Q: What is the target, and where does the binder meet it?

A: It is a MoaD/ThiS family protein from Sphingomonadaceae. The binder, a nanobody, is modelled against a largely helical surface and its neighboring loops. All structures and binding outcomes here come from computation, not measurement.

Q: The target sequence is: MTEVQIELCGRLADQLGRQISAVVPDRGLAVEGLLATLSTTFPPLEVPIASGRIKVCVNDEIVSQDYVVQPQDEVALFPPVSGG

The starting nanobody is: QVQLVESGGGSVQPGESLRLSCQASGRTFGKLAMAWYRQAPGKQRELVARISTDDYKIYGDSAWGRFTISRDNTRNTVYLQMTSLNVEDTAVYYCNGLLIIDEDDTRYYRYWGRGTQVTVSS

In silico complex, binder last:
């Protein structure tokens, strides 16, 4: 298990700051599992994640929910409206 | 006003399957992001699965690969198909709906069902 730093962009950072962390197994964790964990761990993320419009960027590329995040990956979350 | 009613819970043995249903009242079901949560005794409530209005689905780690969320907008119903159940899946399962009003996800209404018990024991 490795703690991964996750950048929050735009208004997602308003209540939580620009960076949060989540634990990712050494074998990896699918984006959808990461989002489910984040929505439970950080209440301000529940609704943005529920809308299905949040974008997940891994190593500067937008990825789908099936993408498997690795412990060394750079992860960022973007809100439905362009980040600010 | 939306009301959510769960059904399909019960007692099963490890390895068996159950299908949970949640029927929503009112005319807004097609605008609801739906989810299943669960809470086991002594544990915090956790997200099991979520489905957006556009059929975008996410699964919690404990459910991934074993459970399937789906929705039928003509029947105002969301489903959770659970397979390969084990004792750790024993919990009250809650239906959740989020009516998200605006495009930036800042205005919303949240609805909860009363829950349905799932018990897995040998």
């Amino acid at each position: 298990m490795t703690e991964v730093q996750i950048e929050l962009c735009g208004r997602l950072a308003d209540q939580l700051g620009r960076q949060i962390s989540a634990v990712v197994p050494d074998r990896g964790l699918a984006v959808e599992g990461l989002l489910a964990t984040l929505s439970t761990t950080f209440p301000p993320l529940e609704v943005p994640i529920a809308s299905g419009r949040i974008k997940v960027c891994v190593n500067d590329e937008i990825v789908s929910q099936d993408y498997v995040v690795q412990p060394q990956d750079e992860v960022a979350l973007f809100p439905p409206v362009s980040g600010g | 006003q939306v009301q959510l009613v769960e059904s399909g819970g019960g007692s099963v043995q490890p390895g068996e399957s159950l299908r949970l249903s949640c029927q929503a009242s009112g005319r807004t079901f097609g605008k609801l992001a739906m989810a299943w949560y669960r809470q086991a005794p002594g544990k915090q409530r956790e997200l099991v699965a979520r489905i957006s209005t556009d059929d975008y689905k996410i699964y919690g780690d404990s459910a991934w690969g074993r459970f399937t969320i789906s929705r039928d907008n003509t029947r105002n119903t969301v489903y959770l198909q659970m397979t390969s159940l084990n004792v750790e899946d024993t919990a009250v399962y809650y239906c959740n709906g989020l009516l998200i009003i605006d495009e930036d996800d800042t205005r919303y209404y949240r609805y909860w069902g009363r829950g349905t018990q799932v018990t897995v024991s040998s």

Numbering runs sequentially along each chain, not by an antibody scheme. What does asparagine in place of the nanobody's Tyr56 do?

A: Predicted affinity is about unchanged, so the baseline, the best design so far, stays. This CDR2 tyrosine rests against target Gly52 and Gln65. Asparagine instead hydrogen-bonds to that glutamine, which may offset losing the ring.

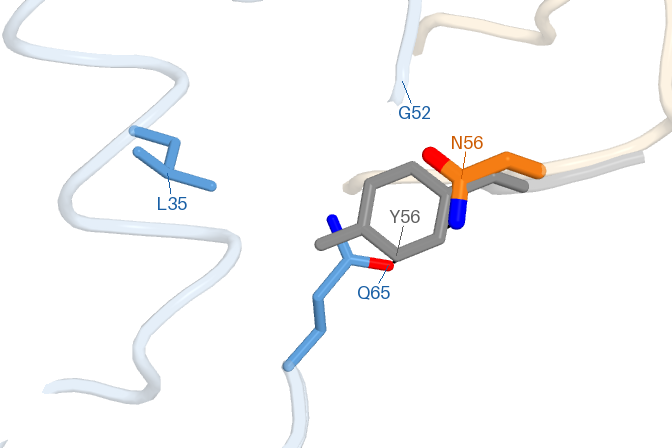
Asparagine in place of Tyr56, with the old side chain gray, the new one orange, and target Leu35, Gly52 and Gln65 blue. Throughout, dashed lines are the polar contacts of just the one model drawn; the text goes by what most predictions agree on, which may be fewer bonds.

Q: And tyrosine in place of Asp104, in CDR3?

A: It comes out ahead in the prediction and becomes the baseline. The backbone hydrogen bond to target Arg11 persists, and binder Asp61 gains a salt bridge to target Arg27. That bridge also appears in the previous step, so the contacts do not clearly explain the gain.

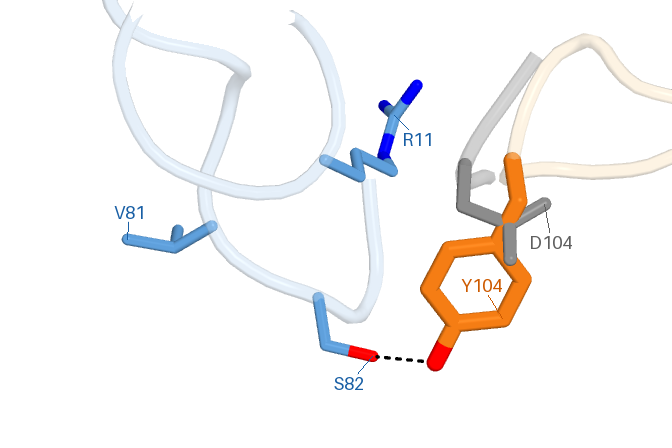
Tyrosine in place of Asp104, with target Arg11, Val81 and Ser82.

Q: What about leucine in place of Ile58, in CDR2?

A: The calculation strongly disfavors it. Isoleucine touches target Glu32 and Leu35, while leucine keeps only the latter. Binder Tyr59 also loses its hold on target Glu32, and the bridge to target Arg27 breaks. Isoleucine's branching may help seat this stretch.

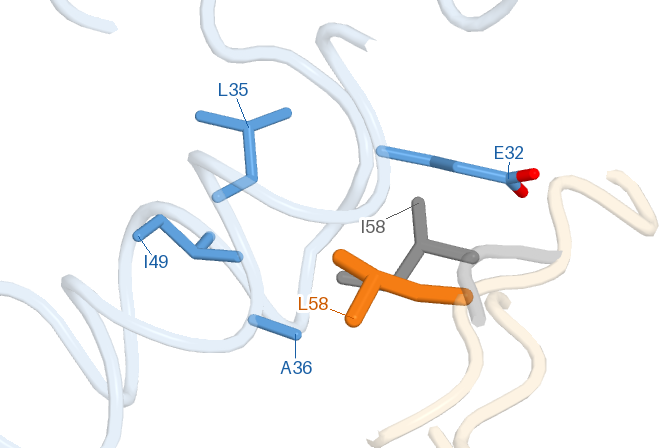
Leucine in place of Ile58, with target Glu32, Leu35, Ala36 and Ile49.

Q: How does tyrosine in place of Arg50 fare?

A: It is expected to reduce affinity sharply. This CDR2 arginine forms a salt bridge with target Glu46 and lies against target Ala50. The variant has no reliable modelled placement, so lost charge and ring bulk are only possible causes.

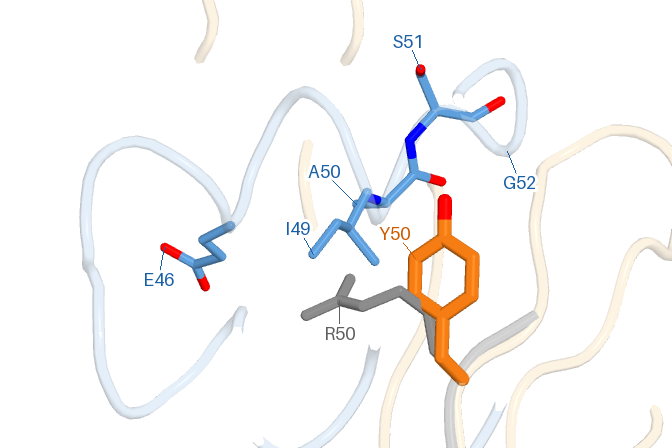
Tyrosine in place of Arg50, overlaid on the earlier design's pose, with target Glu46 and Ala50.

Q: Suppose leucine in place of Ile58 comes with glycine in place of Tyr59?

A: The pair scores far below the baseline. Leucine reaches target Glu32, Leu35 and Ile49, but glycine only grazes the surface and lacks tyrosine's backbone bond to target Glu32. Leucine alone already fares poorly, so glycine's share is unclear.

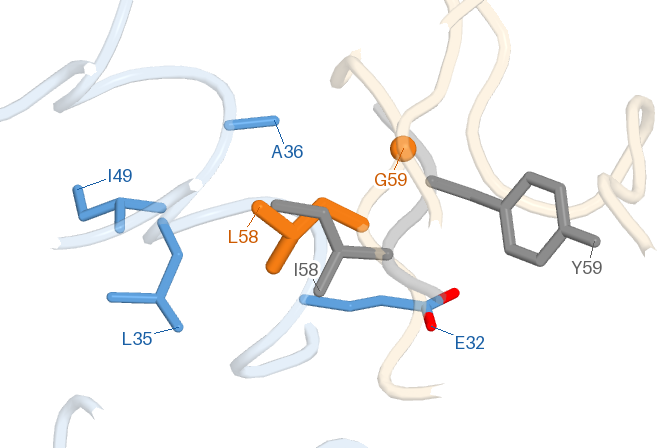
Leucine in place of Ile58 and glycine in place of Tyr59, with target Glu32, Leu35 and Ile49.

Q: What happens with tryptophan in place of Tyr104?

A: It scores about level, and tyrosine stays. The larger ring spreads over target Arg11, Leu12, Pro48, Pro79 and Pro80. Polar losses may cancel that benefit: the backbone bond to target Arg11 goes, as do links from binder Tyr37 to target Glu46 and binder Asp105 to target Arg53.

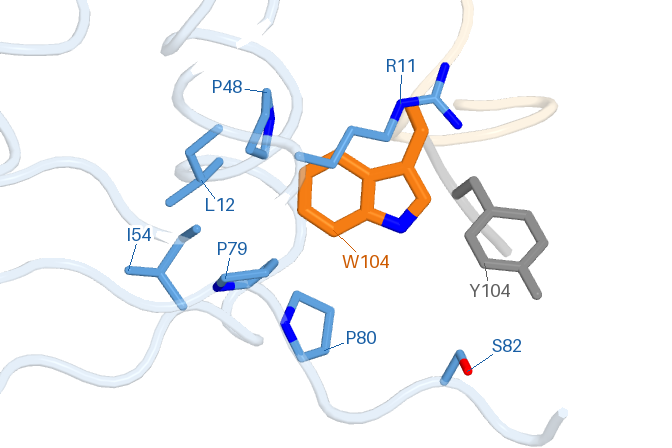
Tryptophan in place of Tyr104, with target Arg11, Leu12, Pro48, Pro79 and Pro80.

Q: And aspartate in place of Glu103, in CDR3?

A: This mutation is predicted to diminish binding. The side chain shortens, but its charge and the backbone bond to target Arg53 remain, leaving no evident cause in the contacts.

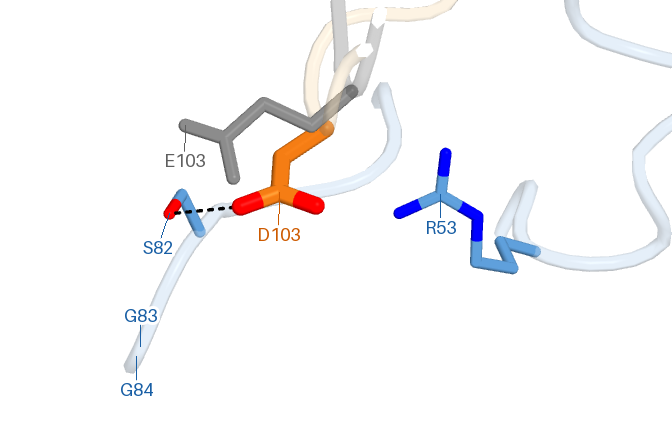
Aspartate in place of Glu103, with target Arg53 and Ser82.

Q: What does tryptophan in place of Tyr59 do?

A: It comes out behind in the prediction. It still touches target Glu32 but loses the backbone bond, and binder Asp61 parts from target Arg27 and Leu29. The bulkier ring may displace this segment.

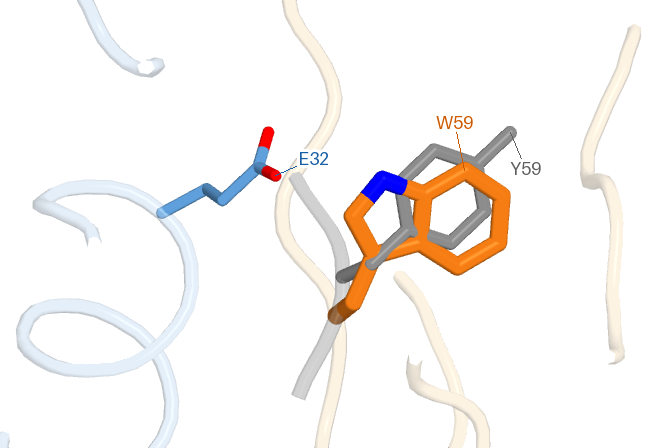
Tryptophan in place of Tyr59, with target Glu32.

Q: How about methionine in place of Tyr56?

A: It scores far below the baseline. Methionine retains tyrosine's contacts with target Gly52 and Gln65, though binder Asp61 again leaves target Arg27 and Leu29. Since asparagine is tolerated, a hydrogen-bonding group may matter here, but the size of the drop is unexplained.

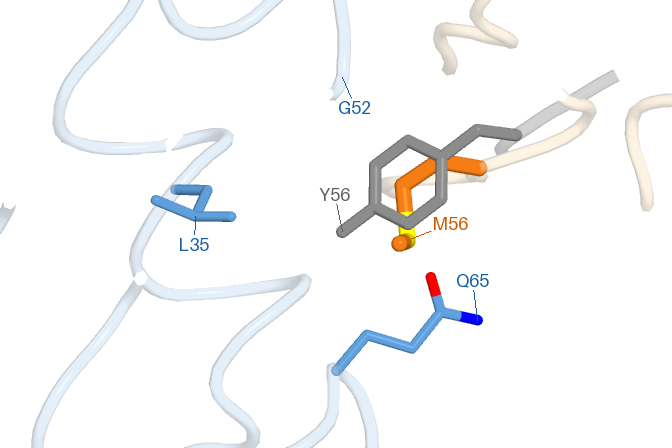
Methionine in place of Tyr56, with target Leu35, Gly52 and Gln65.

Q: What of alanine in place of Tyr59, together with asparagine in place of Thr106?

A: This step is expected to enhance affinity, and both mutations enter the baseline. Alanine keeps the backbone bond to target Glu32 without a ring. In CDR3, asparagine brushes target Val47, whereas threonine has no lasting contact. This step alone cannot divide the credit.

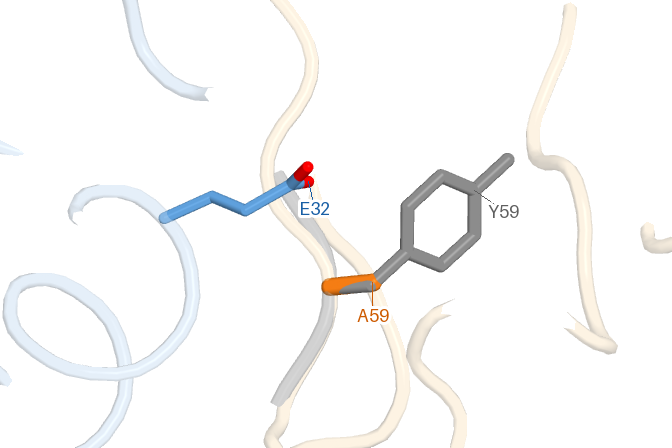
Alanine in place of Tyr59, with target Glu32.

Q: And tyrosine back in place of Ala59?

A: The reversal is disfavored by the calculation, so alanine itself helps in this setting. Tyrosine adds contact with target Glu32 and a backbone bond to target Gly33, but binder Tyr37 loses its bond to target Glu46. The ring may shift the wider fit.

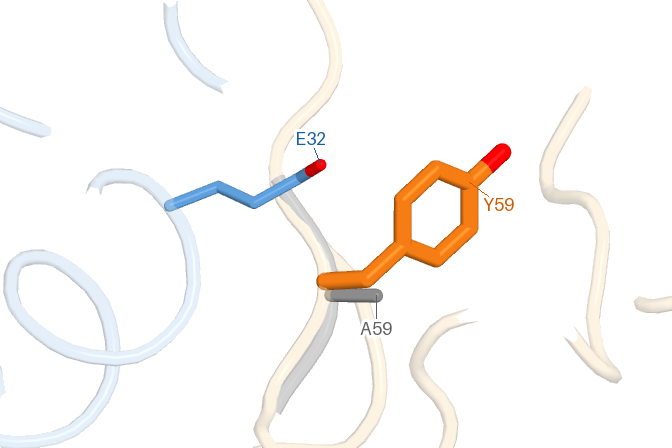
Tyrosine in place of Ala59, with target Glu32.

Q: What follows from leucine in place of Arg110, in CDR3?

A: It is predicted to diminish binding. Arginine pairs with the negative charge of target Glu46, while uncharged leucine finds no stable partner. Losing that salt bridge probably contributes.

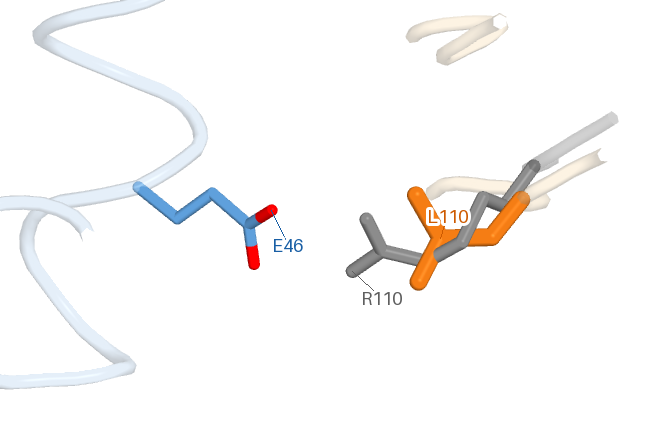
Leucine in place of Arg110, with target Glu46.

Q: How does proline in place of Tyr108 do?

A: It is predicted to boost binding and joins the baseline. Both residues lean on target Val47. Binder Asn106 gains a hydrogen bond to target Gln15 and binder Leu47 meets target Thr40, although binder Tyr37 and Arg50 lose their polar links to target Glu46. Proline may stiffen CDR3 in a suitable shape.

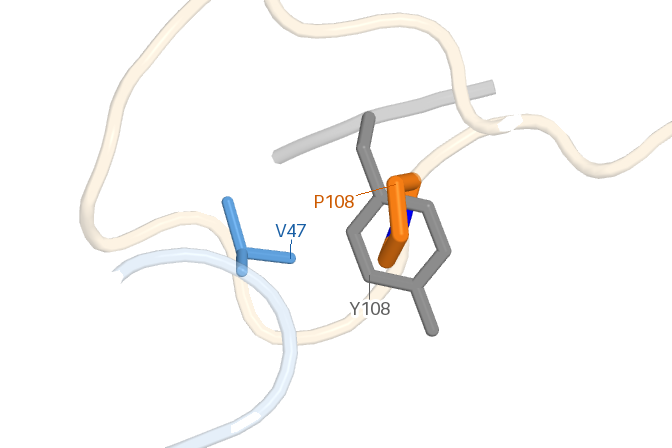
Proline in place of Tyr108, with target Val47.

Q: What about phenylalanine in place of Ala33, in CDR1, with isoleucine in place of Glu103?

A: Together they come out far behind in the prediction. Phenylalanine keeps alanine's contact with target Ala50 and adds target Ser51. Isoleucine touches target Val47 and Pro80 but forfeits the salt bridge that glutamate now makes with target Arg53. Either added bulk or lost charge could be responsible.

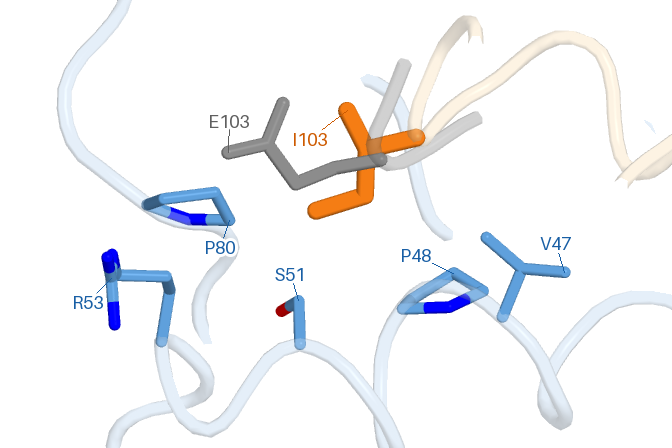
Isoleucine in place of Glu103, with target Val47, Arg53 and Pro80.

Q: And tryptophan in place of Ala59?

A: It is heavily disfavored by the calculation. Alanine's backbone bonds to target Glu32 and Gly33 give way to simple contact with that glutamate, again suggesting that a large ring fits poorly here.

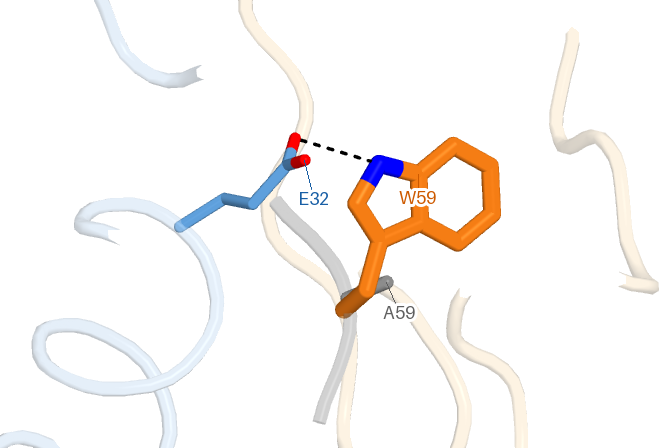
Tryptophan in place of Ala59, with target Glu32.

Q: What does tyrosine in place of Ile100 do?

A: Expected affinity hardly moves, and the baseline stands. This CDR3 isoleucine only skims target Val47 and Ala50. Tyrosine settles against target Val47 and Ser51, but binder Asn106 loses its bond to target Gln15, perhaps an even trade.

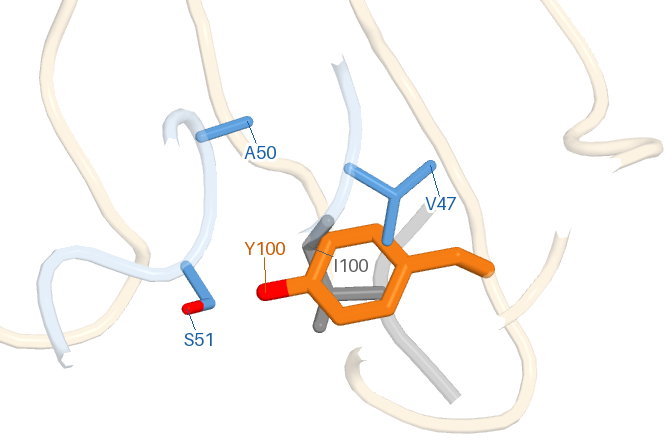
Tyrosine in place of Ile100, with target Val47, Ala50 and Ser51.

Q: Which design is best overall?

A: The one carrying Ala59, Tyr104, Asn106 and Pro108. It scores far above the start, and its interface is predicted with confidence. Its sequence is: QVQLVESGGGSVQPGESLRLSCQASGRTFGKLAMAWYRQAPGKQRELVARISTDDYKIAGDSAWGRFTISRDNTRNTVYLQMTSLNVEDTAVYYCNGLLIIDEYDNRPYRYWGRGTQVTVSS

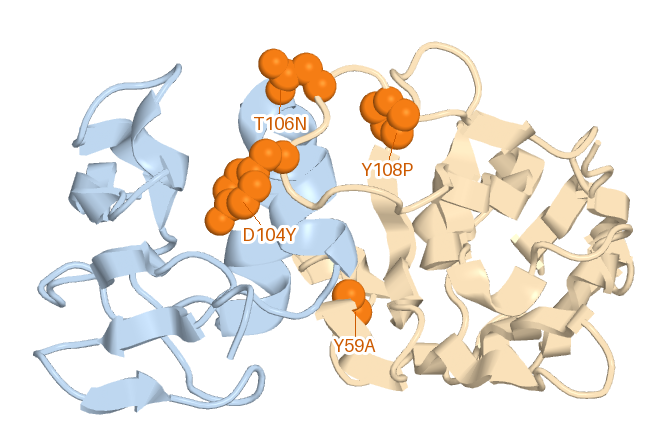
The final complex, with the target pale blue, the binder pale orange and side chains that differ from the start as orange spheres.

Q: What does this target want from a binder?

A: Around target Glu32, the predictions favor a close CDR2 fit, with isoleucine at binder position 58 and a small alanine at 59 bonding through its backbone. They also favor opposite charges paired across the interface: binder Arg110 with target Glu46, and binder Glu103 with target Arg53. Binder Arg50 appears worth keeping, although its salt bridge is absent from the final model.

Elsewhere on the binder, they favor tyrosine or asparagine at 56, an aromatic ring at 104 beside target Arg11 and Pro48, and proline at 108 against target Val47. They disfavor leucine at 58 or 110, large rings at 59, methionine at 56, tyrosine at 50 and aspartate at 103. Extra contact alone does not reliably raise predicted affinity, especially when hydrogen bonds or salt bridges are lost in exchange.